# Reading a nanobody's interface with archaeal Rpo11, variant by variant

The starting design was a 119-residue nanobody (VHH) that sat with all three CDRs against Rpo11, a subunit of archaeal DNA-directed RNA polymerase. Residues are numbered sequentially along each chain, not by an antibody scheme.

Target: MKVKVVENKTNELKVELDDSTICEALRKELWEDKALVQASYSRKHPIENPILLIQTEGKSAKKALQDAVARLEKKNDEFAKALKAAVK

Starting nanobody: QVQLVESGGGLVQAGGSLRLSCAASGSISGALRSGWYRQAPGKQRELVAAITSLGNTLYADSVKGRFTISRDNAKNTVYLQMNSLKPGDTAVYYCNLVYYINGDYEDYWGQGTQVTVSS

A model of the two together, with the target as the first chain:
Amino acid sequence: MKVKVVENKTNELKVELDDSTICEALRKELWEDKALVQASYSRKHPIENPILLIQTEGKSAKKALQDAVARLEKKNDEFAKALKAAVK
Amino acid sequence: QVQLVESGGGLVQAGGSLRLSCAASGSISGALRSGWYRQAPGKQRELVAAITSLGNTLYADSVKGRFTISRDNAKNTVYLQMNSLKPGDTAVYYCNLVYYINGDYEDYWGQGTQVTVSS
């Protein structure tokens, strides 16, 4: 998976991702952060990679993205544990 | 400190409409984000819709195209227009405001309003 930084300002981050599923998961997770003012993605053309736009207030956009990734990692770990217990 | 009071809930037939209002005791123009959450019996509270200080919106997939969130800063009120209601929309709906003041995030919640959609 490739991540390309398109814009890197303290409260505005744009990243290009080559996986639409990860992009949508990050967008949804970002909205859980109180600092979030915008999380959306778009494509210049239908077949191009999505560009995720993140805008924040207070916490930096980079920190908000890092925190969203950390929460997704935790959710994945919790799911793996629950699946192991359920399937035995 | 901001107090939030939701109104506009009730019983409605499937296919009907309701407009929820969230009246704030203070200015909402400074809020980073205004949102509506819902909780059905036995389920976790979920984000239904949000609108940010920049006017950006988010909708849960289950309500996209049917619900519209809006703000009226002059009235310090946040609205949720709910159209084409389905029995699956039955829940307690909660208003939430988030502020960033003096380096801290402060969020406020209403008491909730019941929405019941009959088939």

The structures and binding effects described here came from computer prediction, so they are presumably sensible guesses rather than measurements.

CDR1 and CDR2 gathered around the target's helical Trp31, with CDR2 continuing along the strand at Val37 and Gln38. CDR3 lay across the target loops carrying Lys34, Ala35 and Glu57 to Lys59. The binder's Asp61 and Asp107 formed salt bridges with target Lys28 and Lys34, respectively. Each variant was built on the best design so far, the incumbent, and compared with it.

## 1. p.Leu32Gln/p.Asn56Thr/p.Tyr105Phe

Binder Leu32 rested on target Glu57, and binder Asn56 hydrogen-bonded to target Gln38. Binder Tyr105 lay against the target's Lys34 and Ala35 and hydrogen-bonded to the backbone of its Glu57 and Lys59.

Next to the incumbent, this variant was predicted to bind far worse, and it had no reliable pose. Phenylalanine lacks tyrosine's hydroxyl, so lost hydrogen bonds were one possible cause, but any of the three mutations could have contributed.

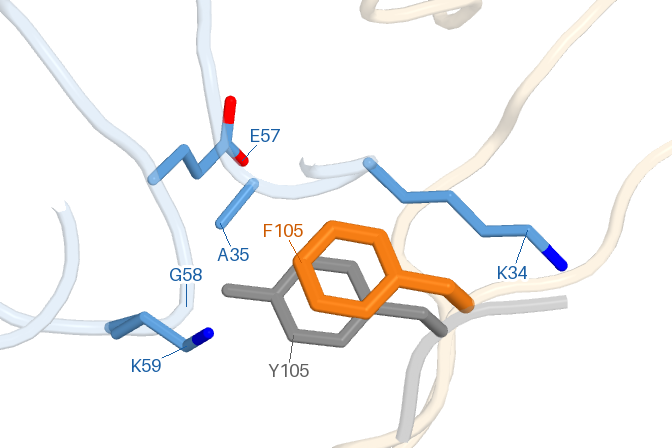
The p.Tyr105Phe site beside target Lys34, Ala35 and Glu57 to Lys59, with the old side chain gray, the new one orange and target residues blue. Here and below, any dashes link polar atoms that lie close in one sampled model; the text counts only contacts that most of the models share.

## 2. p.Leu54Pro/p.Leu58Ile/p.Tyr105Trp

In CDR2, Leu54 touched target Val37 and Leu58 touched target Trp31, while CDR3's Tyr105 spanned the two target loops.

Adding these mutations was expected to weaken binding. The complex was too uncertain to read contacts from. Proline restricts the backbone, isoleucine branches close to it, and tryptophan is bulkier than tyrosine, so each might have disturbed the fit.

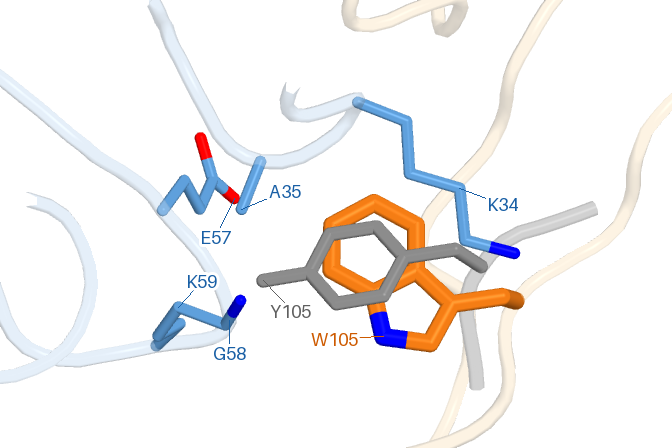
The p.Tyr105Trp site with target Lys34, Ala35 and Glu57 to Lys59.

## 3. p.Leu32Gly/p.Leu54Val/p.Val98Ala

The binder's Leu32, Leu54 and Val98 leaned on the target's Glu57, Val37 and Lys34, respectively, one contact from each CDR.

In summary, the prediction was a large setback, with no dependable placement of the nanobody. All three side chains shrank, which may have removed too much nonpolar surface at once, although no single mutation could be blamed.

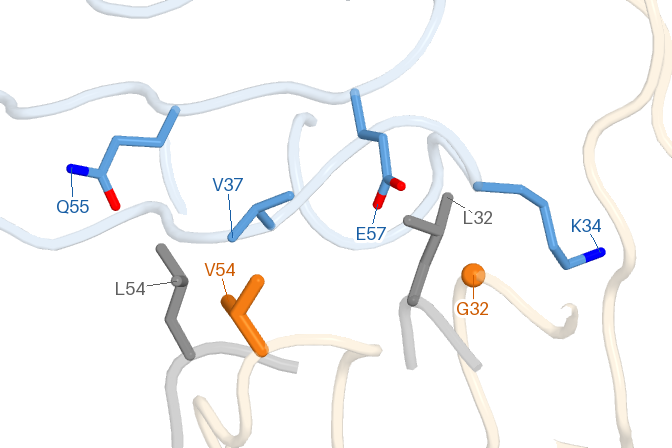
The p.Leu32Gly/p.Leu54Val sites with target Lys34, Val37, Gln55 and Glu57.

## 4. p.Thr52Leu/p.Leu58Ile

Binder Thr52 nestled against target Trp31 and Val37 and hydrogen-bonded to the latter's backbone. Binder Leu58 also touched that tryptophan.

The variant showed sharply reduced predicted binding, and its position on the target was unclear. Leucine is larger than threonine and has no hydroxyl, so it plausibly suited this partly polar spot poorly. The isoleucine's share remained unknown.

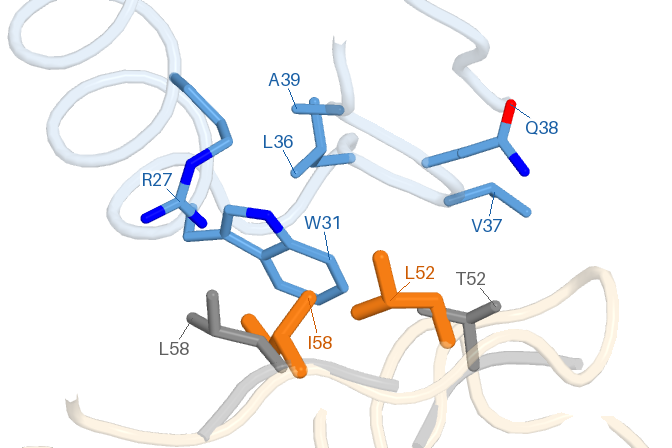
The p.Thr52Leu/p.Leu58Ile variant laid onto the incumbent's pose, near target Arg27, Trp31 and Leu36 to Ala39.

## 5. p.Arg33His

Arg33, in CDR1, lay against the target's Trp31 and hydrogen-bonded to the backbone of that residue and of target Asp33.

Basically, p.Arg33His pushed predicted binding steeply downward, leaving no trustworthy pose. This single mutation pointed straight at the arginine. Histidine is shorter and mostly uncharged, and probably could not both cover the indole ring and reach the backbone carbonyls.

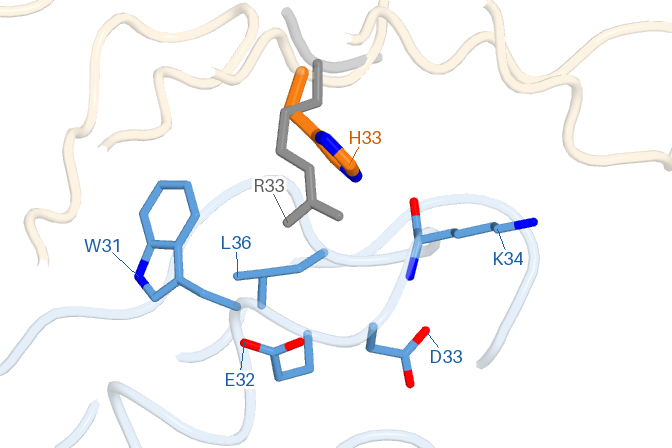
The p.Arg33His site with target Trp31 to Lys34 and Leu36.

## 6. p.Ser53Phe/p.Tyr100Ala

Binder Ser53 only grazed target Val37, whereas binder Tyr100 rested on the target loop at Glu57 and Gly58.

Compared with the incumbent, the pair was computed to bind far worse, and no convincing complex emerged. Alanine gave up a broad ring surface, while phenylalanine may have crowded the interface edge. The two effects could not be separated.

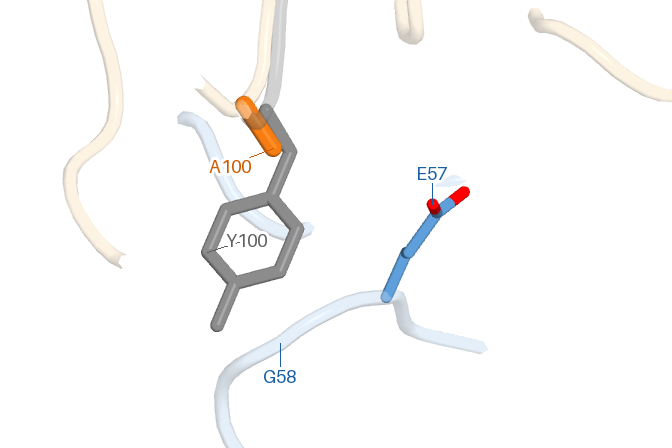
The p.Tyr100Ala site, superimposed on the incumbent's pose, with target Glu57 and Gly58.

## 7. p.Arg33Asn/p.Tyr100Asn

Binder Arg33 held the backbone around target Trp31, and binder Tyr100 covered target Glu57 and Gly58.

Introducing both asparagines was expected to make binding much weaker. The docking was again uncertain. Asparagine can form hydrogen bonds, but likely lacked the reach of either original residue. That agreed with variant 5, without showing what position 100 contributed.

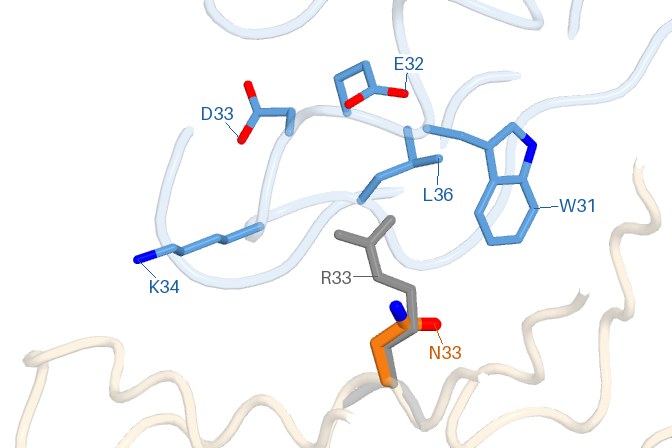
The p.Arg33Asn site, overlaid on the incumbent's pose, with target Trp31 to Lys34 and Leu36.

## 8. p.Leu54Val/p.Thr57Ile

Both mutations fell in CDR2, where Leu54 touched target Val37 and Thr57 just brushed target Trp31.

The computed verdict was an improvement, and this variant became the incumbent. Binder Val54 still met target Val37, and binder Ile57 remained marginal. Elsewhere, the binder's Arg33 and Asn56 gained hydrogen bonds to the target backbone at Leu36 and Ala39, respectively.

Two β-branched replacements may have let CDR2 settle more snugly, though neither earned individual credit. Val54 had also appeared in variant 3, so its effect evidently had to be read alongside its companions.

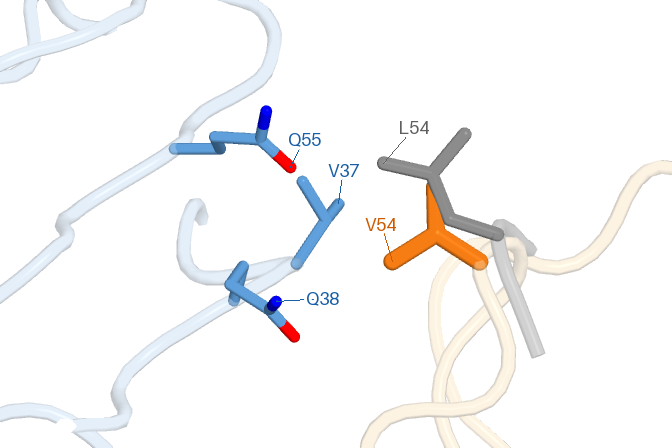
The p.Leu54Val site with target Val37, Gln38 and Gln55.

## 9. p.Leu32Asn

In the new incumbent, binder Leu32 contacted both Val37 and Glu57 of the target.

The p.Leu32Asn variant showed greatly reduced binding in the prediction and no well-defined pose. Asparagine roughly matches leucine in shape but is polar. The site therefore seemed to favor a nonpolar group against the valine and the glutamate's carbon stem, consistent with the earlier glutamine and glycine variants.

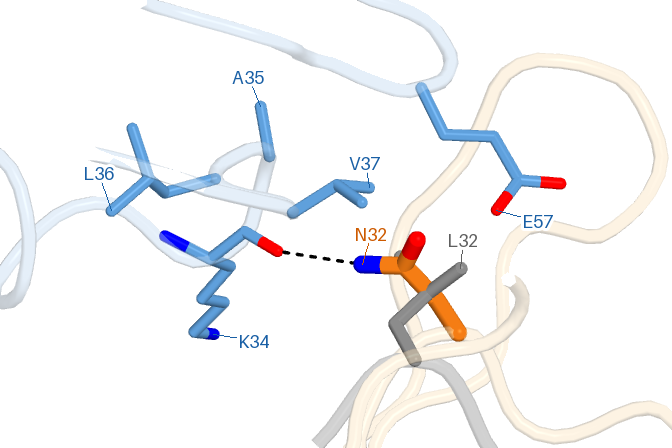
The p.Leu32Asn site with target Lys34 to Val37 and Glu57.

## 10. p.Thr52Ile/p.Tyr100Gly

Binder Thr52 combined packing on target Trp31 and Val37 with a backbone hydrogen bond. Binder Tyr100 lay over target Glu57 and Gly58.

Essentially, this pair drove modelled binding far down, and the arrangement of the complex was unresolved. Isoleucine kept threonine's branching without its hydroxyl, while glycine removed the tyrosine side chain entirely. Either loss could have been enough.

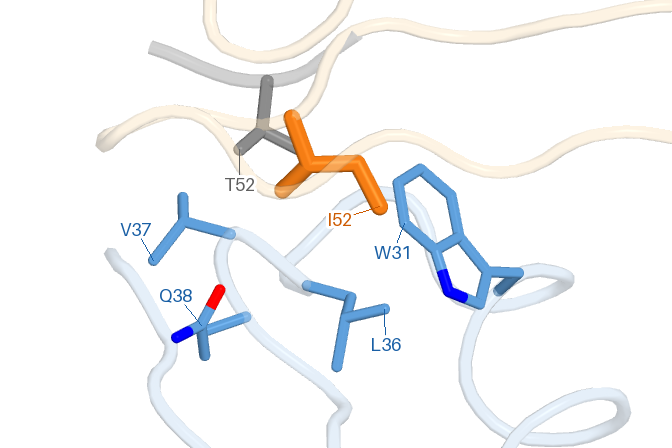
The p.Thr52Ile site, placed on the incumbent's pose, with target Trp31 and Leu36 to Gln38.

## 11. p.Tyr105Gln

Binder Tyr105 set its ring against target Lys34 and Ala35 while bonding to the backbone of target Glu57 and Lys59.

Next to the incumbent, p.Tyr105Gln was predicted to bind far worse, with no credible binding mode. Glutamine offers hydrogen-bonding groups but no rigid ring, so polarity alone apparently could not bridge the two loops.

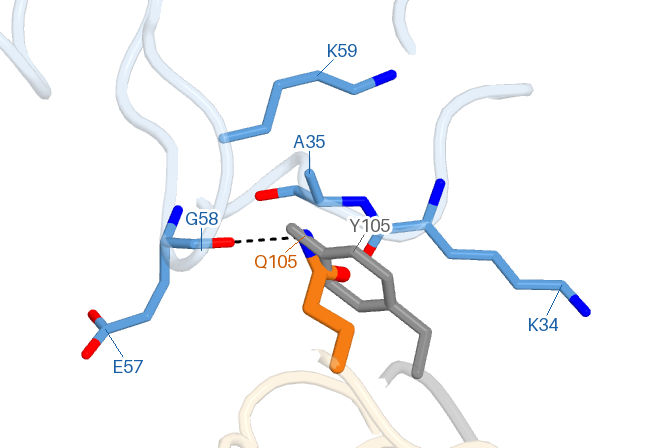
The p.Tyr105Gln site with target Lys34, Ala35 and Glu57 to Lys59.

## 12. p.Leu58Asp

Binder Leu58 touched Trp31, on the target helix that also carries Arg27 and Lys28.

Adding p.Leu58Asp was expected to tighten binding, and it was carried forward. The aspartate kept the tryptophan contact and formed salt bridges with both basic residues. The backbone of binder Tyr59 also gained a hydrogen bond to target Lys28. A carboxylate probably suited this position because it paired with positive charges that leucine could not use.

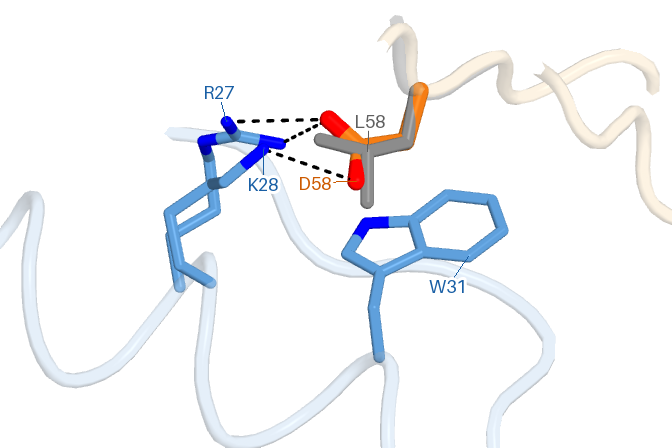
The p.Leu58Asp site with target Arg27, Lys28 and Trp31.

## 13. p.Leu32Ile/p.Asn56Ser/p.Asp58Met

Binder Leu32 rested on target Glu57. Binder Asn56 touched the target's Trp31 and Gln38 and hydrogen-bonded to Gln38 and the Ala39 backbone. Binder Asp58 held its two salt bridges beside the tryptophan.

Taken together, these mutations were a predicted improvement and made a new incumbent. Binder Ile32 kept the Glu57 contact, and Ser56 touched target Gln38 while bonding to the backbone of target Val37. Binder Met58 lay on Trp31, but the salt bridges and the Tyr59 hydrogen bond disappeared, and binder Asp61 sat near the like-charged target Glu24.

The contacts alone did not explain the gain. Flexible methionine may have fitted the indole well, or the shorter serine may have seated CDR2 better, but no mutation was isolated.

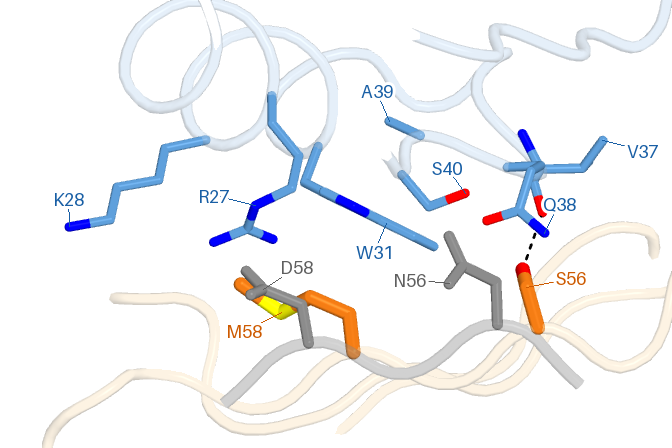
The p.Asn56Ser/p.Asp58Met sites with target Arg27, Lys28, Trp31 and Val37 to Ser40.

## 14. p.Ile32Leu/p.Met58Leu

Binder Ile32 touched target Glu57, and binder Met58 touched target Trp31. Both went back to their starting leucines, while Ser56 stayed.

The variant showed much lower predicted binding. Both leucines kept those contacts, and binder Leu32 and Ser56 additionally reached target Val37 and Trp31, respectively. Binder Asp61 was no longer close to target Glu24, but binder Arg33 lost its bond to the target's Leu36 backbone.

That small change hardly explained so large a drop. With Ser56 present, Ile32, Met58 or both apparently mattered in ways that similar-looking contacts concealed.

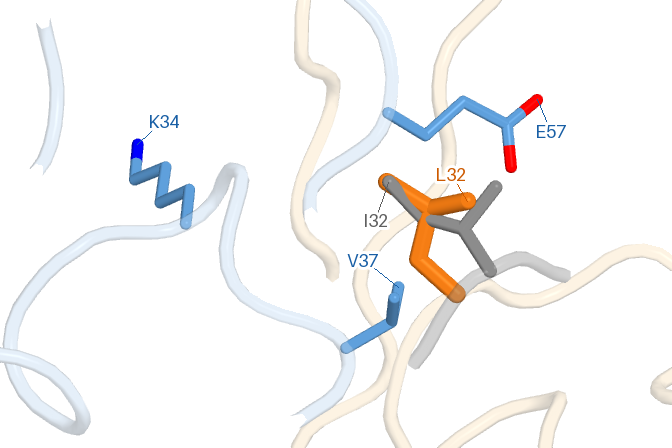
The p.Ile32Leu site with target Lys34, Val37 and Glu57.

## 15. p.Tyr100Asn

In the incumbent, binder Tyr100 lay on target Gly58.

Put simply, p.Tyr100Asn sent computed binding sharply downward. The asparagine made only glancing contact with target Glu57 and Gly58. Glycine leaves its backbone exposed, and a flat ring probably covered it better than a short amide could. This fitted the earlier variants carrying alanine, asparagine or glycine here.

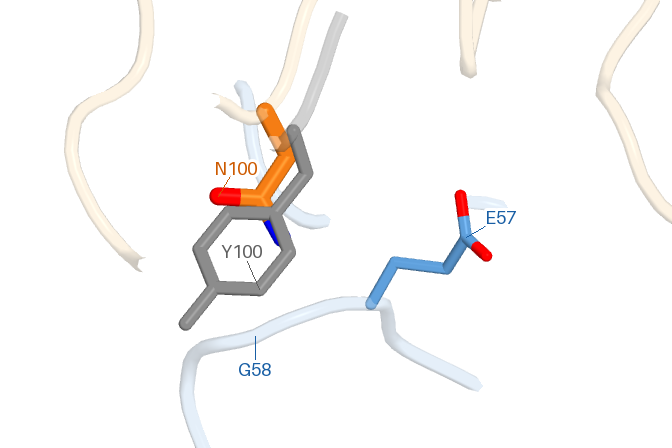
The p.Tyr100Asn site with target Glu57 and Gly58.

## 16. p.Tyr105Glu

Binder Tyr105 packed against target Lys34, Ala35 and Glu57, retaining its backbone hydrogen bonds to target Glu57 and Lys59.

Against the incumbent, p.Tyr105Glu was predicted to bind far worse and could not be placed reliably. Nearby lysines did not rescue the glutamate, which lacks both the ring and a hydrogen-bond donor. Since the phenylalanine and tryptophan variants also fell behind, albeit with other mutations, ring and hydroxyl may both have mattered.

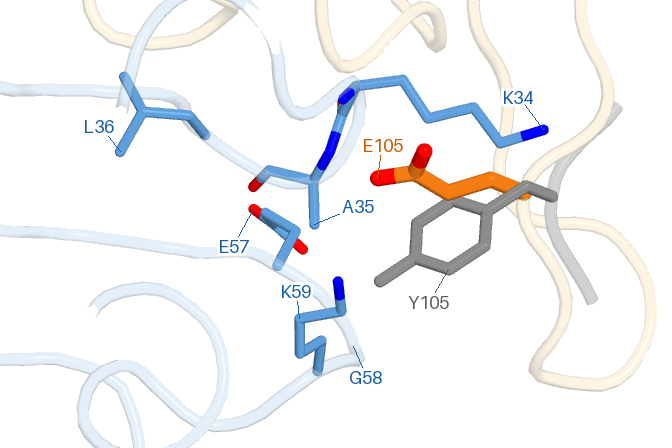
The p.Tyr105Glu variant laid onto the incumbent's pose, with target Lys34 to Leu36 and Glu57 to Lys59.

## The final design and what Rpo11 wanted

Variant 13 was the overall best, differing from the start by p.Leu32Ile/p.Leu54Val/p.Asn56Ser/p.Thr57Ile/p.Leu58Met. It had a confidently modelled interface and far better predicted binding than the starting design.

Final nanobody: QVQLVESGGGLVQAGGSLRLSCAASGSISGAIRSGWYRQAPGKQRELVAAITSVGSIMYADSVKGRFTISRDNAKNTVYLQMNSLKPGDTAVYYCNLVYYINGDYEDYWGQGTQVTVSS

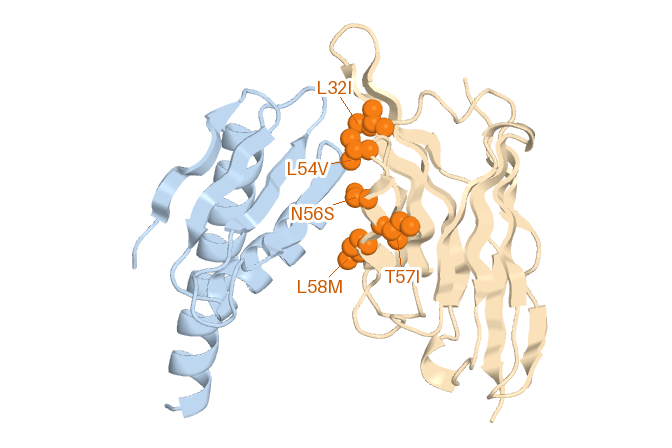
The whole final complex, with the target pale blue, the binder pale orange and side chains that differ from the start as orange spheres.

The predictions favored surrounding target Trp31, here with the binder's Arg33, Leu47, Ala50, Thr52 and Met58, while hydrogen-bonding to nearby exposed backbone. Single mutations gave the clearest support for keeping the binder's long, positively charged Arg33, a nonpolar residue at 32, an aromatic ring at 100 over target Gly58, and Tyr105 between the target loops. Keeping the binder's small, polar Thr52 also looked prudent, though it was never changed alone.

The adjustable region was the rest of CDR2. The predictions favored Val54 and Ser56 along the target strand, in combination with Ile57 and CDR1's Ile32. Binder position 58 could take an aspartate facing target Arg27 and Lys28 or, in the best combination, a methionine on Trp31. They argued against shortening Arg33, making position 32 polar, replacing either contacting CDR3 tyrosine with a smaller residue, or restoring both leucines at 32 and 58 alongside Ser56.